Binder mutations against a DUF6894 domain-containing protein

A leucine set among the acidic residues of a loop was the most distinctive feature of the site on this target, a DUF6894 domain-containing protein from the Rhizobium/Agrobacterium group. All structures here were computed, and each reported effect reflects a prediction about the interface rather than a measurement.

Target sequence: MEQTRPKYFFHIRRNDVFEEDLEGIDLASPEQAREEAVAAAREIVAEGIRRGDPADGATFEIMTEEGSLVATVPFRSAVGLE

Starting design, a 64-residue minibinder: PEKEVRRVFRKFKEAMLTSSDPYEVYEDALRELENNVDLTDAEMEKYSRLLYTSFVIYRRVLHP

The two are predicted to dock like this:
């Protein structure tokens, strides 16, 4: 009878482009989804710096399967620049 | 190429759920996009970014 874990989609907005997360992943809570997005943004920005493309202008827009926006995580905020 | 891209991403997520080698799963999926889906250069760049982002999140969640 324990409920299934909700599914979260980690969409990315880059200025005028919206990159849709096609599959999503089951997580325990929206708080976990936000935490994972912060950590992922930090890793992505760090790798981008090494390659000369920091991608720090991007934002995660985290949605449920039903389409509700549960969080936004600007990459700059994740790395402490906002 | 939408159907083929979605198929690659679905296979990628399913493999990440069951694999003991997440980096190999990522490399295989990237190779599938490059070789088996008819994408423009712009589409290839977009979907390879999406695949990398998904890999970062899935690895953290599934292979902590």
């Amino acid at each position: 009878m324990e409920q299934t874990r909700p599914k979260y989609f980690f969409h990315i907005r880059r200025n005028d482009v919206f990159e849709e997360d096609l599959e999503g992943i089951d997580l325990a809570s929206p708080e976990q989804a936000r935490e994972e997005a912060v950590a992922a943004a930090r890793e992505i920005v760090a790798e981008g710096i090494r390659r000369g493309d920091p991608a720090d202008g991007a934002t995660f827009e985290i949605m449920t399967e039903e389409g509700s926006l549960v969080a936004t995580v600007p990459f700059r905020s994740a790395v402490g620049l906002e | 190429p939408e159907k083929e891209v979605r198929r690659v991403f679905r296979k990628f997520k399913e493999a990440m759920l069951t694999s003991s080698d997440p980096y190999e799963v990522y490399e295989d999926a990237l190779r599938e996009l490059e070789n088996n889906v008819d994408l423009t250069d712009a589409e290839m760049e977009k979907y390879s970014r999406l695949l990398y982002t998904s890999f970062v999140i899935y690895r953290r969640v599934l292979h902590p």

The binder's third helix laid Y52, T53, V56 and I57 across a largely hydrophobic patch that included F10, I12 and F60 on the target's strands and A40 and I44 on its helix. Binder Y58, V61 and L62 gathered around target I25, while the binder's first helix met the acidic loop at target L22, E23 and G24.

1. With F9→N + L50→K + T53→V + Y58→L introduced, the binder's predicted affinity for the target fell. Binder positions 9, in helix 1, and 50, in helix 3, both let go of target L22: the asparagine lay against target E23, and the lysine hydrogen-bonded to the backbone of target E20. V53 traded target I12 for F60, and L58 stayed on target I25. Uncovering the loop leucine may have hurt, but the mutations were not separated. The starting design remained the running best.

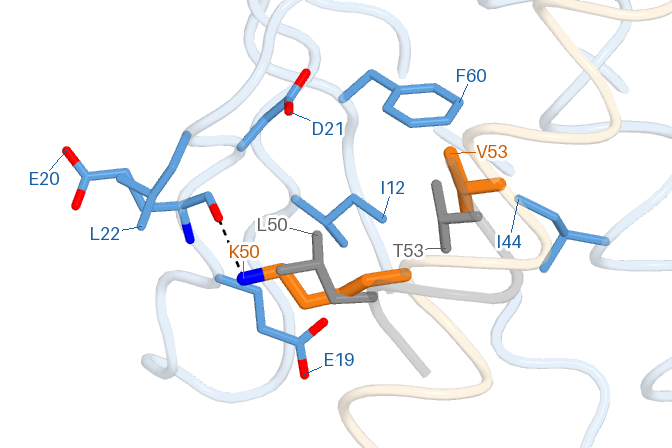
T53→V and L50→K near target I12, E20, L22, I44 and F60, with old side chains in gray, new ones in orange and target residues in blue. The close-ups each come from a single predicted structure, whose polar contacts are dashed; a bond that most other predictions lack is treated as absent in the text.

2. The K13→I mutant was predicted to bind far less tightly than the running best. From helix 1, the lysine had rested on target E23 and hydrogen-bonded to the backbone of target G24, despite the like charge of target K7 nearby. The mutant could not be placed reliably on the target. An isoleucine side chain cannot donate that hydrogen bond, which suggested that the lysine helped fix the binder against the loop.

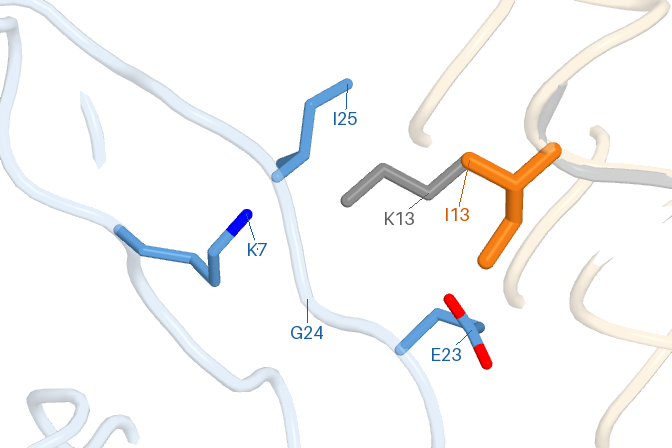
K13→I laid onto the earlier design's pose, beside target K7, E23, G24 and I25.

3. D38→P was flagged as probably indistinguishable from the running best in predicted binding. Neither residue at this binder loop position kept a lasting contact with the target, which fitted the result. Elsewhere, binder R60 added packing against target E36, to no evident benefit. The mutation was not kept.

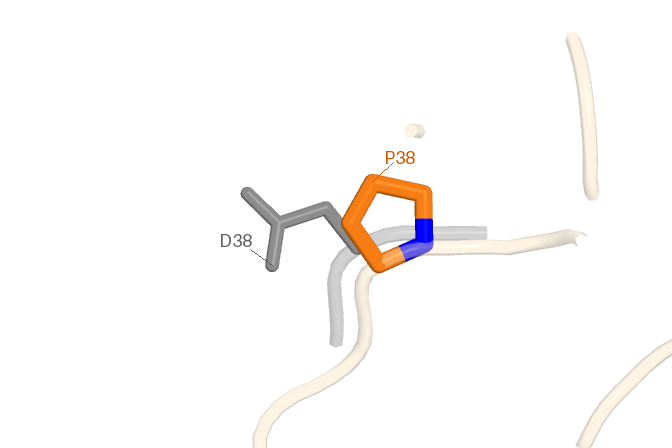
D38→P, with no target residue close enough to be drawn.

4. As far as predicted binding went, F9→Y was detrimental. Both rings reached from helix 1 to target L22, so the contacts did not explain the loss. Possibly the added hydroxyl was unwelcome beside a nonpolar side chain.

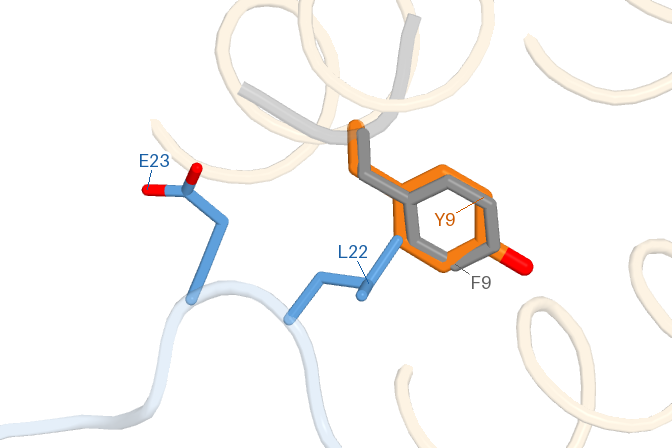
F9→Y beside target L22 and E23.

5. Of the two, the running best and the L17→K mutant, the better predicted binder was the mutant. Neither side chain at this helix 1 position touched the target consistently, so no direct contact accounted for the gain. Extra positive charge may have suited the acidic target at longer range. L17→K was carried forward.

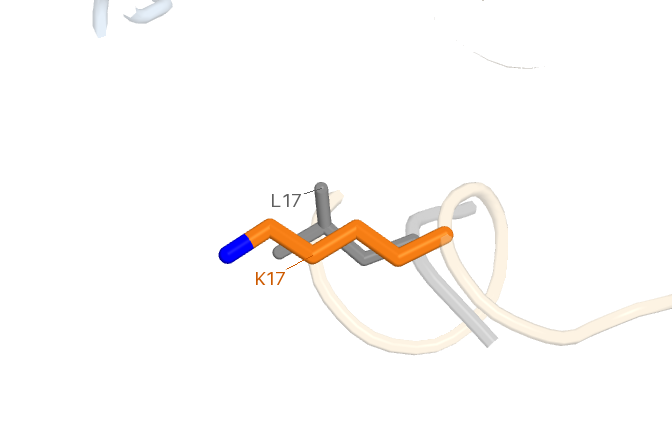
L17→K, with no target residue near enough to be shown.

6. With Y58→L introduced, the computed affinity dropped. The leucine in helix 3 still met target I25, but its surroundings rearranged: binder F9 left target L22, binder T53 left target I12, and binder V61 left target I25. New contacts from binder R6 and I57 to the target loop did not compensate. The larger tyrosine may have helped keep the neighbouring side chains seated.

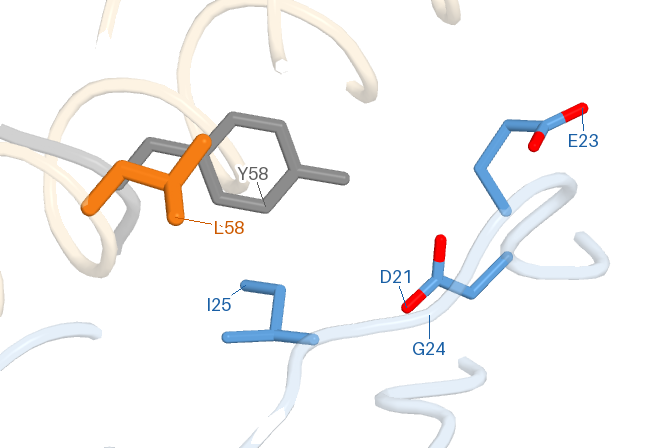
Y58→L beside target D21, E23, G24 and I25.

7. The L62→F mutant was predicted to bind more tightly than the running best. At the end of helix 3, both residues lay against target I25. With the partner unchanged, a plausible reason was that the broad aromatic ring covered the isoleucine more fully. L62→F joined L17→K in the running best.

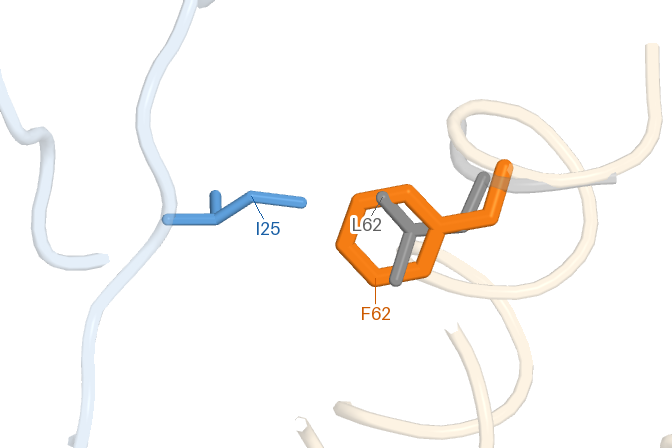
L62→F beside target I25.

8. F9→R + K13→E + T53→L + V56→R was flagged in the prediction as probably far looser than the running best. No dependable bound arrangement emerged. Arginines replaced binder F9, which had covered target L22, and binder V56, which had met target A40 and E43. Leucine added bulk where T53 had fitted against target I12, I44 and F60, and glutamate reversed the charge of K13, by then salt-bridged to target E23. Any of these could have contributed.

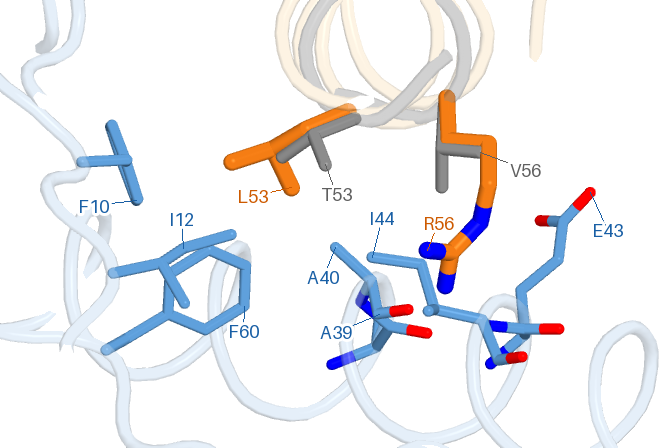
V56→R and T53→L laid onto the earlier design's pose, near target I12, A40, E43, I44 and F60.

9. For modelled binding to the target, T53→I was detrimental. In the middle of helix 3, the isoleucine kept the threonine's contacts with target I12, I44 and F60 and also reached target F75. A nonpolar side chain looked well matched to these partners, so the contacts left the loss unexplained. The extra bulk may have fitted imperfectly in this pose, and the running best kept its threonine.

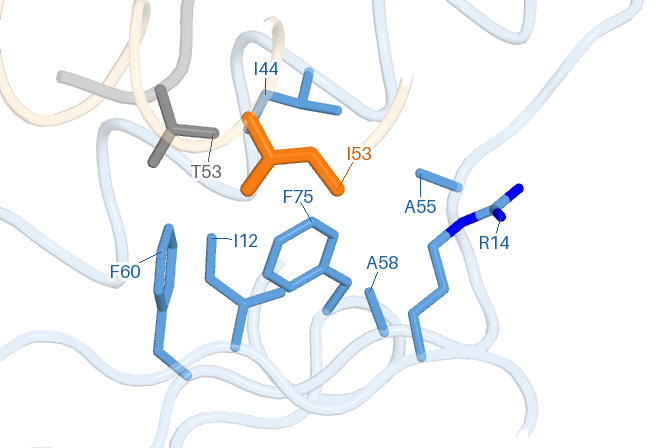
T53→I among target I12, I44, F60 and F75.

10. Between the running best and the F62→V mutant, the better predicted binder was the running best, by a wide margin. The valine no longer held target I25, and binder K13 lost its salt bridge to target E23. Taken with the earlier gain from leucine to phenylalanine, this suggested that the end of helix 3 needed a hydrophobic side chain large enough to reach the loop.

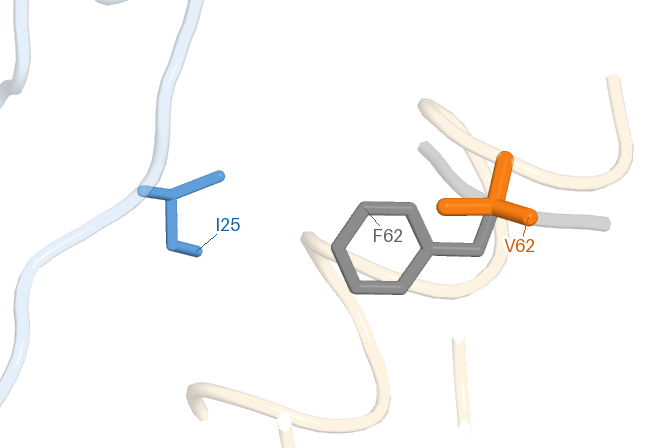
F62→V beside target I25.

11. With F9→W + S54→K + V56→I + F62→V introduced, the expected affinity fell sharply. The tryptophan spread across target D21, L22 and E23. In helix 3, where S54 had only grazed target D21, the lysine formed a salt bridge with it and a hydrogen bond to the backbone of target E23. I56 kept target A40 and E43, while V62 again lost target I25. F62→V had been very costly alone and may have been enough to explain this result, despite the new polar contacts.

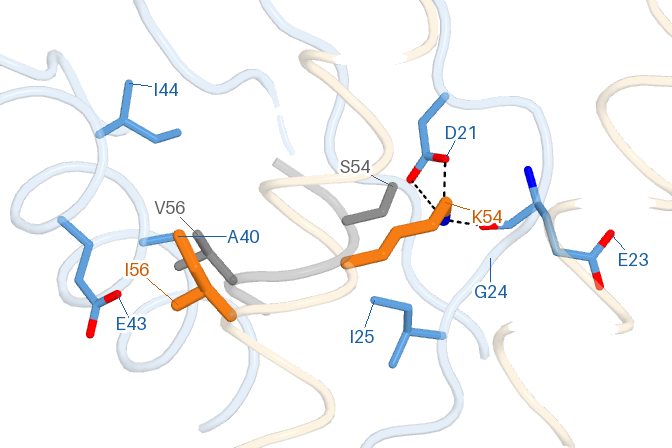
V56→I and S54→K near target D21, E23, A40 and E43.

12. The Y47→E + R49→L + I57→V + Y58→F mutant was computed to bind much less tightly than the running best. All four mutations lay in helix 3. Binder position 47 gave up target L22 and brought a negative charge near target E19, while position 49 exchanged its salt bridge to that glutamate for packing against target R14 and A55. V57 kept target F10 but lost A40, and F58 stayed on target I25. The binder shifted, and its K13 lost the hydrogen bond to target G24. A poorer charge match was one possible cause among several.

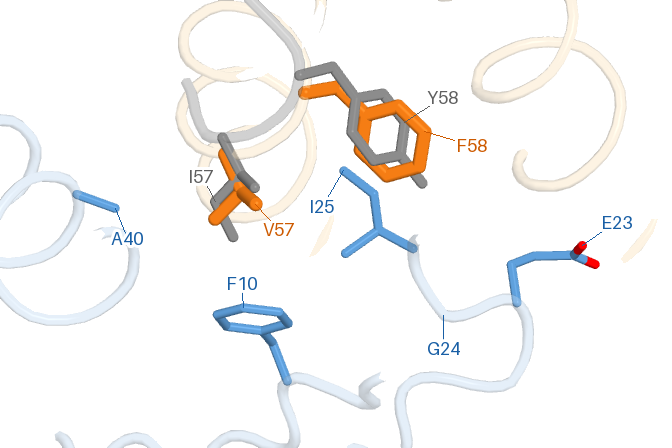
I57→V and Y58→F near target F10, I25 and A40.

13. F9→Y + R10→H + I57→F + Y58→S was flagged as probably much weaker in predicted binding than the running best. In helix 1, Y9 stayed on target L22 and H10 added a hydrogen bond to target E23. In helix 3, F57 extended beyond target F10 and A40 to E36, A37 and F60, but the small S58 scarcely reached target I25. F9→Y had already hurt alone, as had a different shortening of binder Y58, so both positions were suspects.

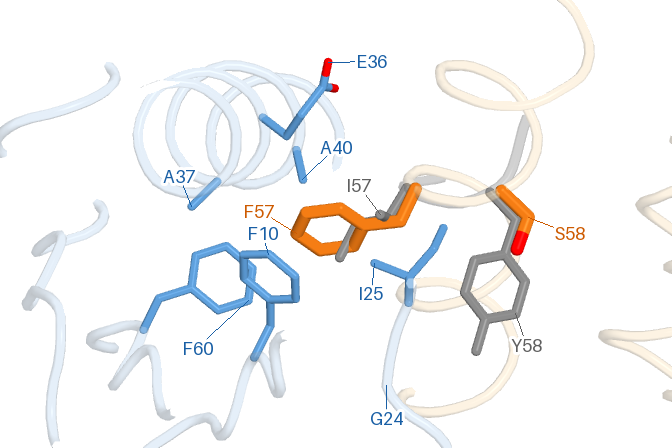
I57→F and Y58→S near target F10, I25, E36, A37, A40 and F60.

14. In terms of predicted binding, K13→Y was harmful. The tyrosine lay against target E23 and I25 and removed the like-charge pairing with target K7, but it gave up the salt bridge to target E23 and the hydrogen bond to the backbone of target G24. As with isoleucine at this position, an uncharged side chain seemed a poor substitute for lysine beside the acidic loop.

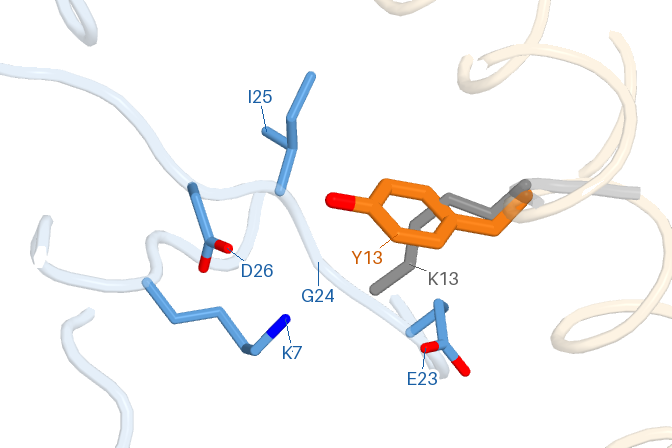
K13→Y beside target K7, E23, G24 and I25.

15. Of the running best and the Y52→K mutant, neither was the better predicted binder. The tyrosine in helix 3 had leaned on target I44 and E47, whereas the lysine formed a salt bridge with target E47. The charge pair may have roughly repaid the lost packing. The tyrosine was retained.

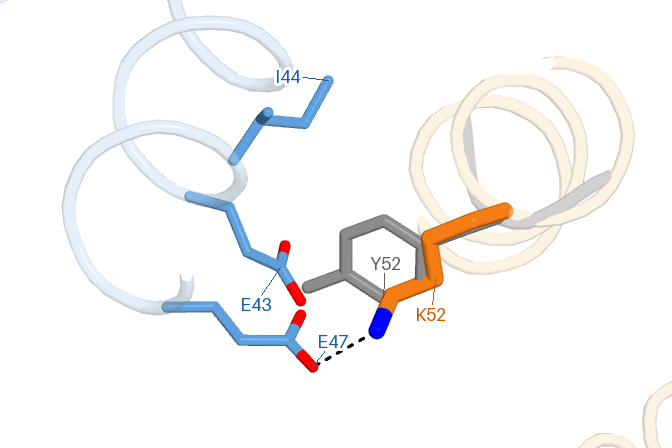
Y52→K beside target E43, I44 and E47.

16. With R10→D + T53→W + I57→F + Y58→N introduced, the modelled affinity fell steeply, and the binder's placement became too uncertain to assign contacts. Aspartate put a negative charge where binder R10 had touched target E23, and asparagine removed the ring that had met target I25. The large aromatics at binder positions 53 and 57 may have overfilled the patch around target F10, I12 and I44, although no mutation could be singled out.

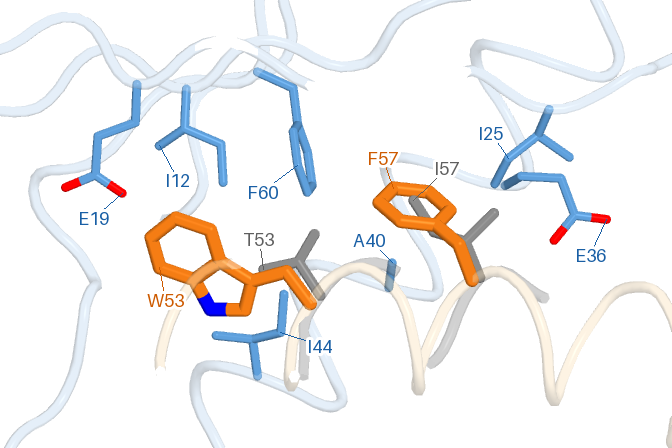
I57→F and T53→W near target I12, E36, A40, I44 and F60.

17. The R7→E + N36→G + S48→A + T53→I mutant was predicted to bind more tightly than the running best. Binder positions 7, 36 and 48, in helices 1, 2 and 3, made no lasting target contact before or after. I53 again added target F75 to I12, I44 and F60, but this time the pose moved: binder F9 and K13 reached target E19, while binder R10 left target E23. Since T53→I alone had been detrimental, its companions may have permitted a seating that suited it, or may have supplied the gain themselves. All four were carried forward.

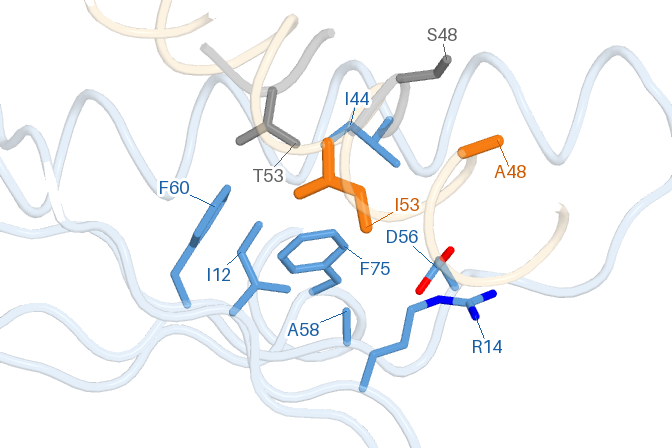
T53→I and S48→A near target I12, R14, I44, F60 and F75.

The best design overall carried R7→E + L17→K + N36→G + S48→A + T53→I + L62→F. It was predicted to bind far better than the start, and its interface was modelled with confidence.

Final sequence: PEKEVREVFRKFKEAMKTSSDPYEVYEDALRELENGVDLTDAEMEKYARLLYISFVIYRRVFHP

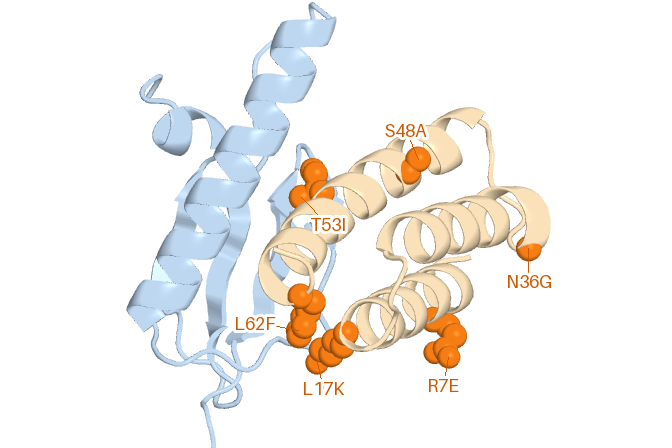
The whole final complex, with the target in pale blue, the binder in pale orange and the side chains that differ from the start as orange spheres.

The predictions favored a helix with a hydrophobic face laid between the target's strands and helix. In the final design, binder L50, I53, V56 and I57 covered target F10, I12, A40, I44, F60 and F75 with medium-sized aliphatic side chains. Position 53 depended on context, since isoleucine came out ahead of threonine only alongside other mutations and a shifted pose. Around target I25, the preference was for aromatic bulk: phenylalanine at binder position 62 and tyrosine at 58, the latter finally hydrogen-bonding to target D21 and the backbone of G24. Binder position 52 accepted either tyrosine or lysine.

Around that core, the favored design met the target's acids with positive charge. Binder K13 paired with target E19 and D21, and binder K17, initially out of contact, took over the links to target E23 and G24. Binder R49 paired with target D56, and binder R59 and R60 with target E43, though these arginines were never changed singly. The predictions argued against replacing the lysine at binder position 13, adding a hydroxyl to binder F9, or shrinking positions 58 and 62. On the weaker evidence of combined mutations, they also disfavored large rings at binder positions 53 and 57, charge at 56, and acidic side chains facing the target's acidic loop.